# Reading the interface of a SixA minibinder

A bulky tryptophan, carried on a loop near the start of the chain, is the most distinctive residue of this site on SixA, a bacterial phosphohistidine phosphatase. The binder set against it is a 76-residue miniprotein.

Target sequence: MRHAKSSWDDPRLDDFDRPLAPRGRRAAPLMGREIARRGWLPEQVMVSAARRAWQTWRLVASVLEQEETAAKPEEALYMASPETLVEALRRSGGHAQSILLVGHNPGLETFAGRLCGAGSDEDAKEALLDKFPTAAVARFEIEAGWAELDFGAGRLTHFLRPKDFS

Starting binder: MKKIKIDPELEKKILEILEKNYEKALEEAKKNAEDDDLVEVGSWEENGKKYELFISEKGDLFLQIDGKDIKKIKLF

Here is the predicted structure of the unmutated complex.
Amino acid sequence: MRHAKSSWDDPRLDDFDRPLAPRGRRAAPLMGREIARRGWLPEQVMVSAARRAWQTWRLVASVLEQEETAAKPEEALYMASPETLVEALRRSGGHAQSILLVGHNPGLETFAGRLCGAGSDEDAKEALLDKFPTAAVARFEIEAGWAELDFGAGRLTHFLRPKDFS
Amino acid sequence: MKKIKIDPELEKKILEILEKNYEKALEEAKKNAEDDDLVEVGSWEENGKKYELFISEKGDLFLQIDGKDIKKIKLF
């Protein structure tokens, strides 16, 4: 999942500390409801420590009734490269049956595109490769264990955007 | 976020790329205001390393070296 729309209204804030904008605060729970409707409840959550990413997860968690899920804000995921994202999943995925990763472009968009492997939904892949907007969710099925995760290992099943449900 | 230390030669190259491409890149970043996207201002190679410079809709600058994690920079 990409973090929801952030605010640029306060010039005194560092980029790391920018909060969600009103549009982002509406989009995050919208996408949380779409995750819930499909039963895509994460066993593990990996979230960037950036304010906008953390706030995105908190709003989604409220809709999923998972506020008590042990998610840690991770500074290493802030503006992370695709390689950093793969490595984080390899190290931290363990035996989780499902992971929600909340991160940033361009690294997240590139990671998601490179993760697409055999059997990926072609319309979802085309939409993902065109643009990965804020609050969008790319859903993959992965047969490999997390420790063996590599690019091309995911089957993209869905690409959900806030505009698809407004 | 920690500021990346920018030596005078790196700064000179960044300013050269900004002089050439800043207005175009900033205008494109503002067109993407709905999505917080960074726009590439330019790229170059030096000493076997690839540098990529990005700009936000607000004009904040970000540097990527060898495709690694992107870091915010400040010239002044």

Every structure and outcome here is a computed prediction about the interface, and none has been measured. Substitutions are always in the binder, and each mutant is compared with its parent, the best design up to that point.

## 1. K58S and K72R

Both lysines lie in binder loops, and their contacts are unknown because the starting design has no reliable placement on the target. Before K58S and K72R go on an order sheet, are they predicted to hurt binding?

No, they are predicted to help, and this mutant becomes the parent. S58 rests against the target's W8, while R72 forms a salt bridge with the target's D14. A small residue may leave room for the tryptophan ring, and arginine suits an acidic partner, but neither substitution is tested alone.

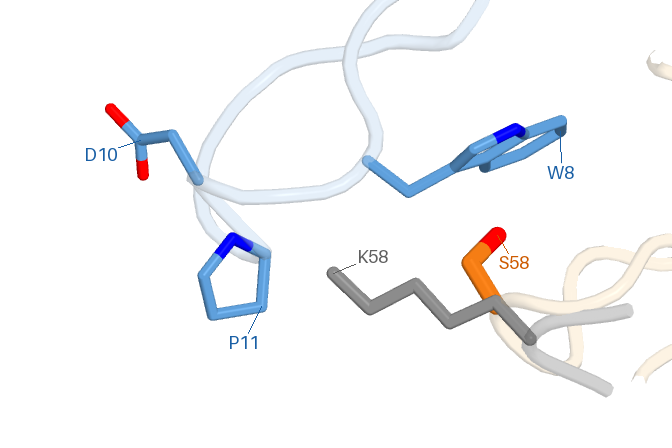
K58S near the target's W8, D10 and P11, with the old side chain in gray, the new one in orange and target residues in blue. Each close-up shows one of several predicted models, with close polar atoms joined by dashes; the discussion ignores those that don't recur across predictions.

## 2. M1L and K71V

The binder's terminal M1 touches the target's D14, while K71, in a loop, has no lasting contact. Does the M1L and K71V mutant enhance predicted binding?

Yes, greatly, and both substitutions are carried forward. L1 nestles against the target's F16 and Y78, and its backbone hydrogen-bonds to E75. V71 also stays clear of the target. Leucine's fit against aromatic rings is the likelier explanation, though an indirect effect of valine cannot be excluded.

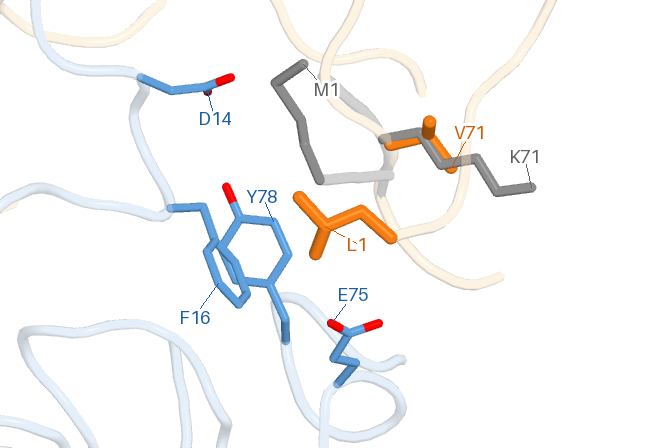
M1L and K71V, shown with the target's D14, F16, E75 and Y78.

## 3. D60R

D60, on the binder's third strand, sits near a like charge, the target's D15. Is D60R a predicted upgrade over the parent?

No, it is a downgrade. R60 lies against D15 and hydrogen-bonds to the target's L13 backbone, and the binder's E57 gains a salt bridge with the target's K5. However, R60 also approaches the target's R18. With both charges nearby, the reversal may just exchange one repulsion for another.

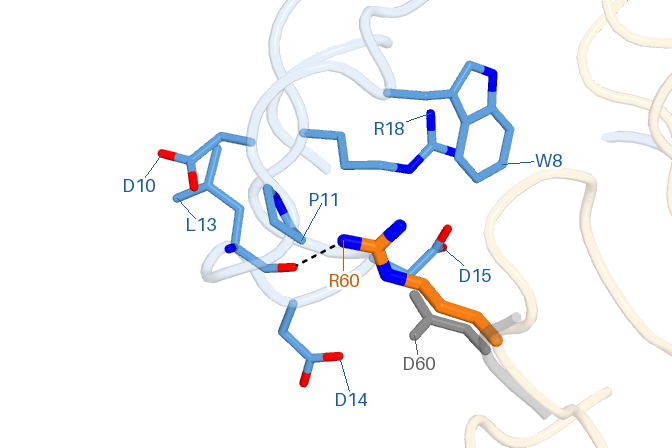
D60R among target residues including L13, D14, D15 and R18.

## 4. L1W

The binder's L1 contacts the target's F16 and Y78 and makes a backbone hydrogen bond to E75. Is there any predicted binding penalty from L1W?

Yes, a large one. W1 keeps those contacts and also reaches the target's D14, but elsewhere the binder's D69 loses its packing against the target's A80. The larger ring may shift the binder enough to loosen another part of the interface.

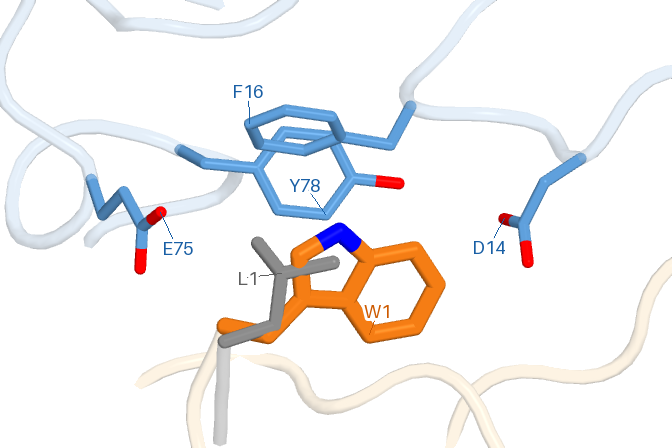
L1W beside the target's D14, F16, E75 and Y78.

## 5. D35G and D69I

In one binder loop, D35 forms a salt bridge with the target's K131 and a backbone hydrogen bond to R2. In another, D69 touches the target's A80 and hydrogen-bonds to S81 and T84. Do D35G and D69I improve predicted binding?

No, they make it far worse, and the mutant cannot be placed with confidence. Isoleucine cannot supply aspartate's side-chain hydrogen bonds, and glycine may slacken its loop. Either could be responsible.

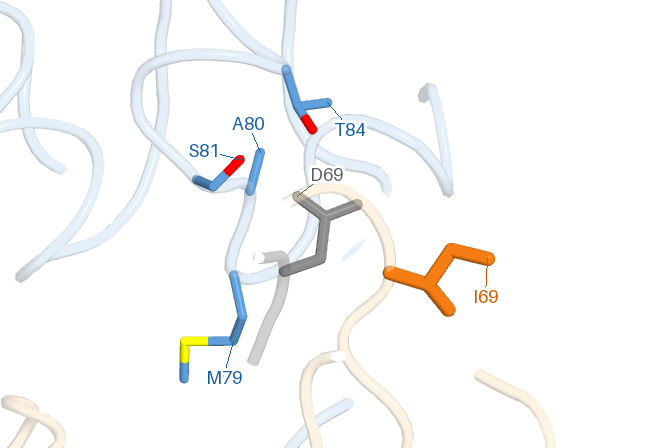
D69I with the target's M79, A80, S81 and T84.

## 6. L1I and D37E

The binder's L1 leans on the target's F16 and Y78, and its loop residue D37 pairs with the target's R2. Is a colleague right to expect poorer binding from L1I and D37E?

Yes, the prediction is much poorer. I1 keeps F16 and the backbone bond to E75 but loses Y78. E37 retains the R2 salt bridge and hydrogen-bonds to the target's N105, while lying near the acidic E109. New bonds from the binder's D36 and E57 do not compensate. Isoleucine's branching or glutamate's extra length could spoil the fit.

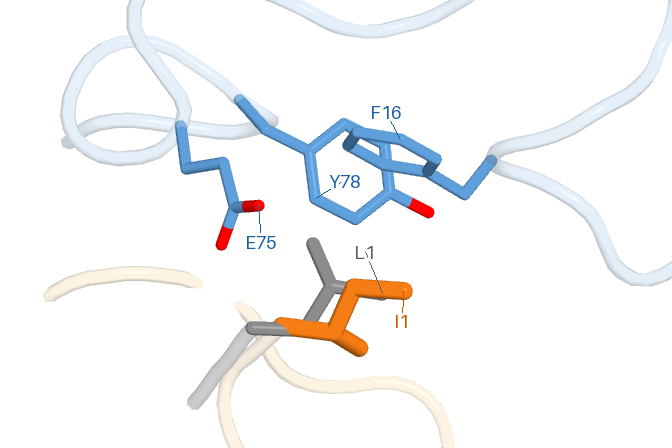
L1I next to the target's F16, E75 and Y78.

## 7. E34R and D35K

These binder loop residues form salt bridges, E34 with the target's R23 and D35 with its K131. Before ordering E34R and D35K, should one expect them to hurt binding?

No, the predicted effect is essentially neutral, and the parent stays. Both salt bridges give way to like-charge pairings. Yet K35 still touches K131 and keeps the backbone bond to the target's R2, and the binder's D36 gains a backbone bond to R2 as well. In this parent, the loop's backbone may matter more than these charges.

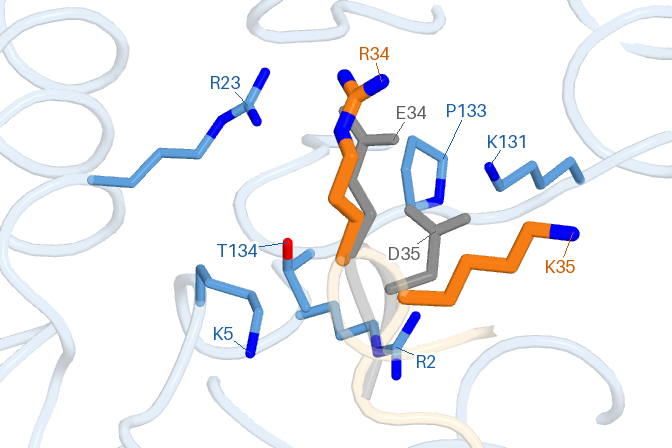
E34R and D35K with target residues including R2, R23 and K131.

## 8. D36E

The binder's loop residue D36 is surrounded by the target's H3, K5, S6, W8 and T134. It forms a salt bridge with K5 and hydrogen-bonds to S6 and W8. Does D36E enhance modelled binding?

No, it reduces it sharply, leaving no dependable binding position. The charge is unchanged and the side chain is only one methylene longer, which suggests that this pocket needs a carboxylate at just the reach of aspartate.

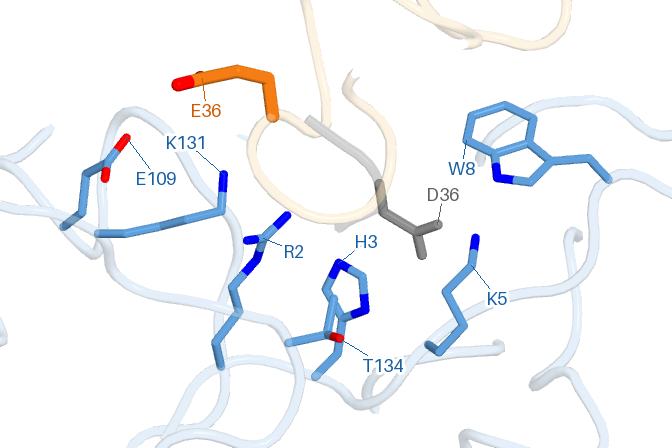
D36E laid onto the parent's pose, with target residues including H3, K5, W8 and T134.

## 9. D37Q and F62R

The binder's D37 pairs with the target's R2, and F62, on the third strand, lies against the target's D15. Are D37Q and F62R an upgrade for predicted binding?

No, they are a steep downgrade, with no credible docked arrangement. Glutamine gives up the charge that complements R2, and arginine replaces an aromatic ring that may help support the binder's fold. Their effects cannot be separated.

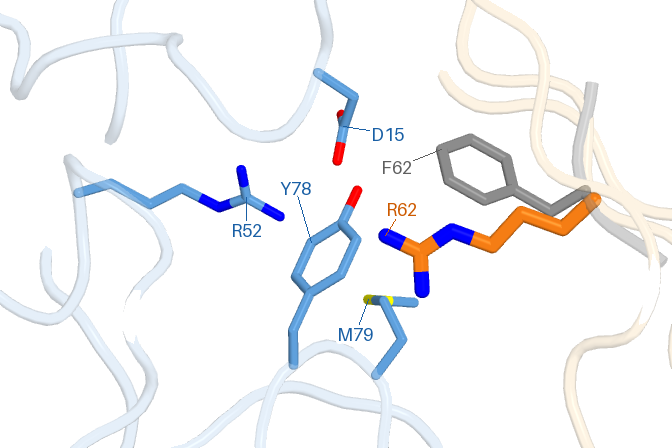
F62R laid onto the parent's pose, near the target's D15, R52, Y78 and M79.

## 10. D69T and I70K

The binder's D69 hydrogen-bonds to the target's S81 and T84. Its loop neighbor I70 contacts the target's M79 and P106 and shares a backbone hydrogen bond with M79. Do D69T and I70K carry a predicted penalty?

Yes, a heavy one, and the binder's placement becomes uncertain. Threonine may be unable to reproduce the carboxylate's hydrogen bonds, while lysine brings a charge to a nonpolar contact.

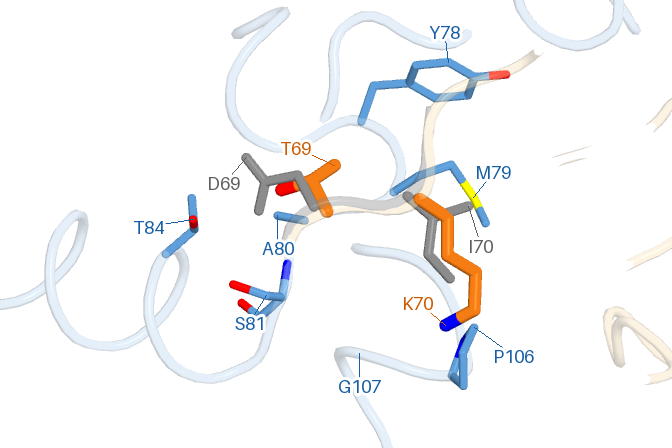
D69T and I70K laid onto the parent's pose, with target residues including M79, S81, T84 and P106.

## 11. E34N

The binder's loop residue E34 forms a salt bridge with the target's R23. Does E34N improve predicted binding?

Yes, by a wide margin, and this mutant becomes the parent. N34 has no persistent target contact, but its neighbors change theirs. The binder's D35 now pairs with R23 and hydrogen-bonds to the target's T134 backbone, while the backbone of the binder's A33 bonds to the target's K131. Asparagine probably lets the loop settle into a better shape, something arginine at this position, tested alongside D35K, does not appear to do.

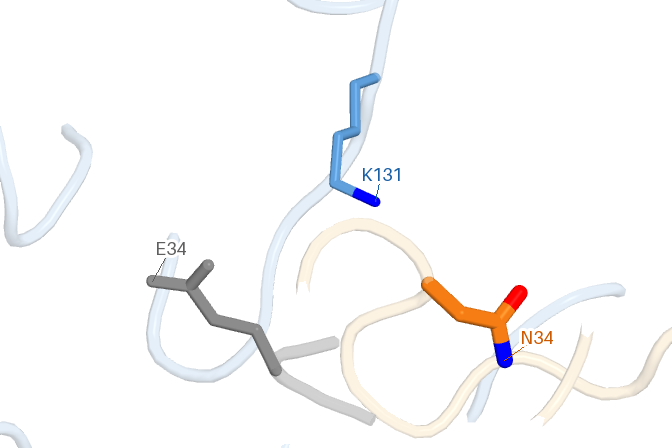
E34N near the target's K131, with the old binder laid onto the new pose.

## 12. D69Y and I70Y

The binder's D69 still bonds to the target's S81 and T84, and I70 sits against the target's M79 and P106. A colleague expects D69Y and I70Y to weaken binding; does the prediction agree?

Yes, it is far weaker, and no trustworthy pose emerges. Adjacent aromatic rings may be too bulky for a loop that runs close enough to share a backbone bond with the target.

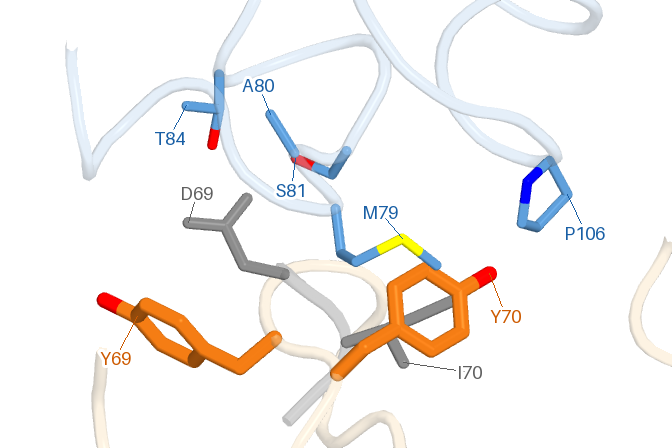
D69Y and I70Y with the target's M79, A80, S81, T84 and P106.

## 13. E57D

E57, in a binder loop, touches the target's W8 and hydrogen-bonds to it. Before E57D is ordered, does the model say it hurts binding?

Yes, predicted binding suffers badly. D57 still touches W8 and gains salt bridges with the target's K5 and R18, and the binder's D60 moves against the target's D15, close to the like charge of D14. However, the hydrogen bond from position 57 to W8 disappears, and the binder's D36 and S56 lose contact with the ring. The hold on the tryptophan seems to be worth more than the new charge pairs.

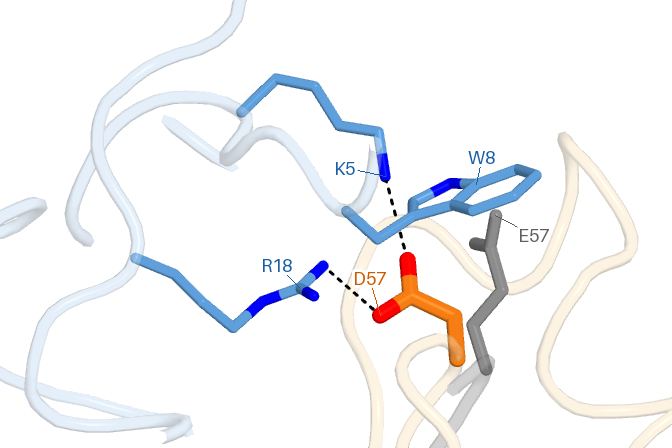
E57D with the target's K5, W8 and R18.

## 14. L38Y and D69E

The binder's loop residue L38 rests on the target's M79, and D69 contacts the target's A80, S81 and T84. Does the L38Y and D69E mutant enhance computed binding?

No, it greatly reduces it, and the model finds no convincing placement. Glutamate keeps the charge but may overshoot the hydrogen-bond partners, while tyrosine may crowd M79.

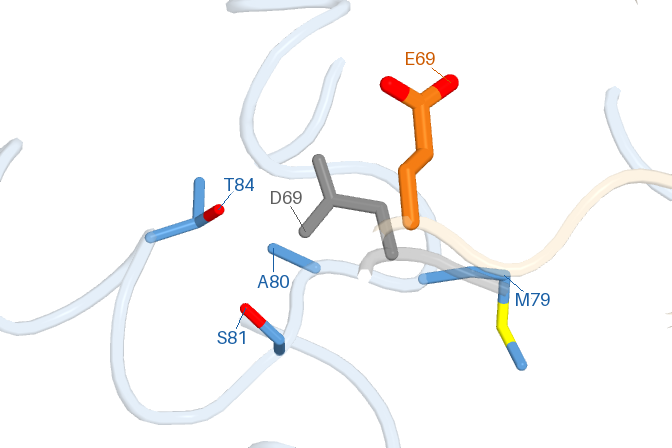
D69E laid onto the parent's pose, beside the target's M79, A80, S81 and T84.

## 15. L38W and D69Y

The binder's L38 touches the target's M79, and D69 bonds to the target's S81 and T84. Are L38W and D69Y a predicted upgrade?

No, they are a major downgrade, without a reliable pose. Both add bulk against the same stretch of the target, and tyrosine also removes the carboxylate. Every mutant that replaces D69 fares badly, though each carries a second substitution that could share the blame.

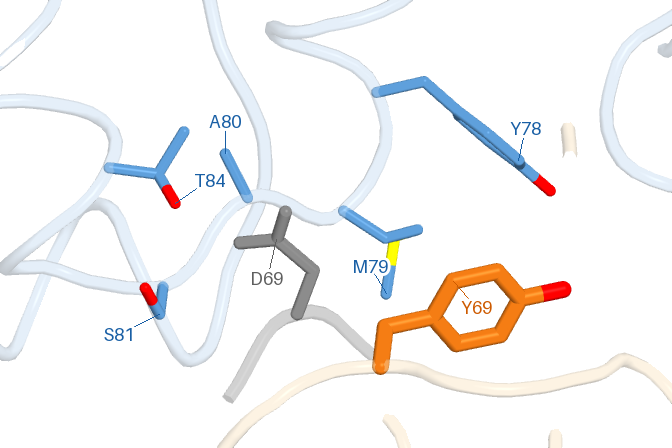
D69Y laid onto the parent's pose, with the target's Y78, M79, A80, S81 and T84.

## 16. D36S and D37E

The binder's D36 bonds to the target's K5, S6 and W8. D37 pairs with the target's R2 and hydrogen-bonds to N105, close to the acidic E109. Is any binding penalty predicted for D36S and D37E?

Yes, a severe one, with no confidently docked structure. Serine cannot form the K5 salt bridge. D37E is compatible with a defined pose in mutant 6, which points toward D36S, although the parent differs and neither substitution is isolated.

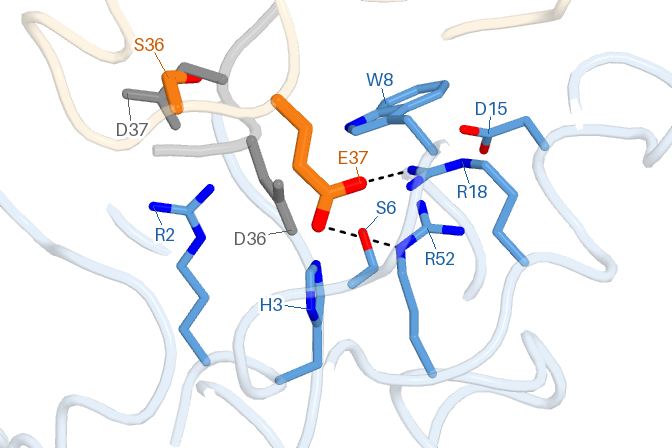
D36S and D37E laid onto the parent's pose, with target residues including R2, H3, S6 and W8.

## What this target wants from a binder

The best design is mutant 11, which carries M1L, E34N, K58S, K71V and K72R. Its modelled interface is confident, and its predicted binding is far better than that of the starting design.

Final binder: LKKIKIDPELEKKILEILEKNYEKALEEAKKNANDDDLVEVGSWEENGKKYELFISESGDLFLQIDGKDIVRIKLF

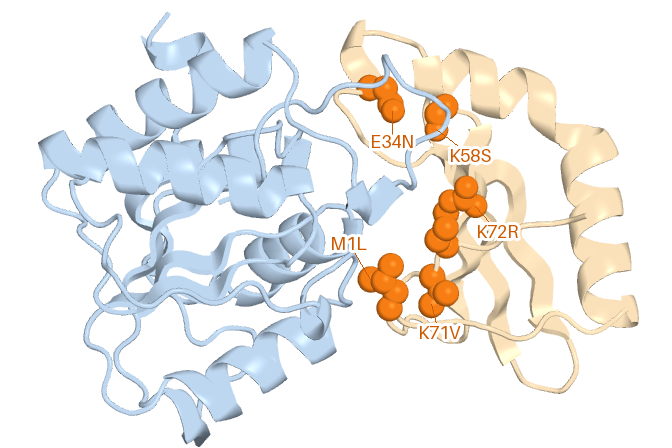
The final complex, with the target in pale blue, the binder in pale orange and side chains that differ from the start as orange spheres.

The predictions favor a loop of short acidic residues at binder positions 35 to 37, facing the target's R23, K5 and R2. The clearest requirement is aspartate at 36, where even glutamate is costly. Aspartate is also the safest choice at 37, while the charge at 35 appears negotiable before E34N is introduced. Asparagine at 34 seems to help by arranging its neighbors.

Around the target's W8, they favor glutamate at binder position 57, flanked by serines at 56 and 58. Along the target's stretch from M79 to T84, they favor aspartate at 69 for hydrogen bonding and aliphatic residues at 38 and 70, although that evidence comes from paired substitutions. Leucine at position 1 suits the target's F16 and Y78.

The predictions discourage large aromatic replacements at binder positions 1, 38, 69 and 70, arginine at 60, and extra salt bridges gained at the expense of W8. Keeping the right charge is not enough here, because side-chain length matters too.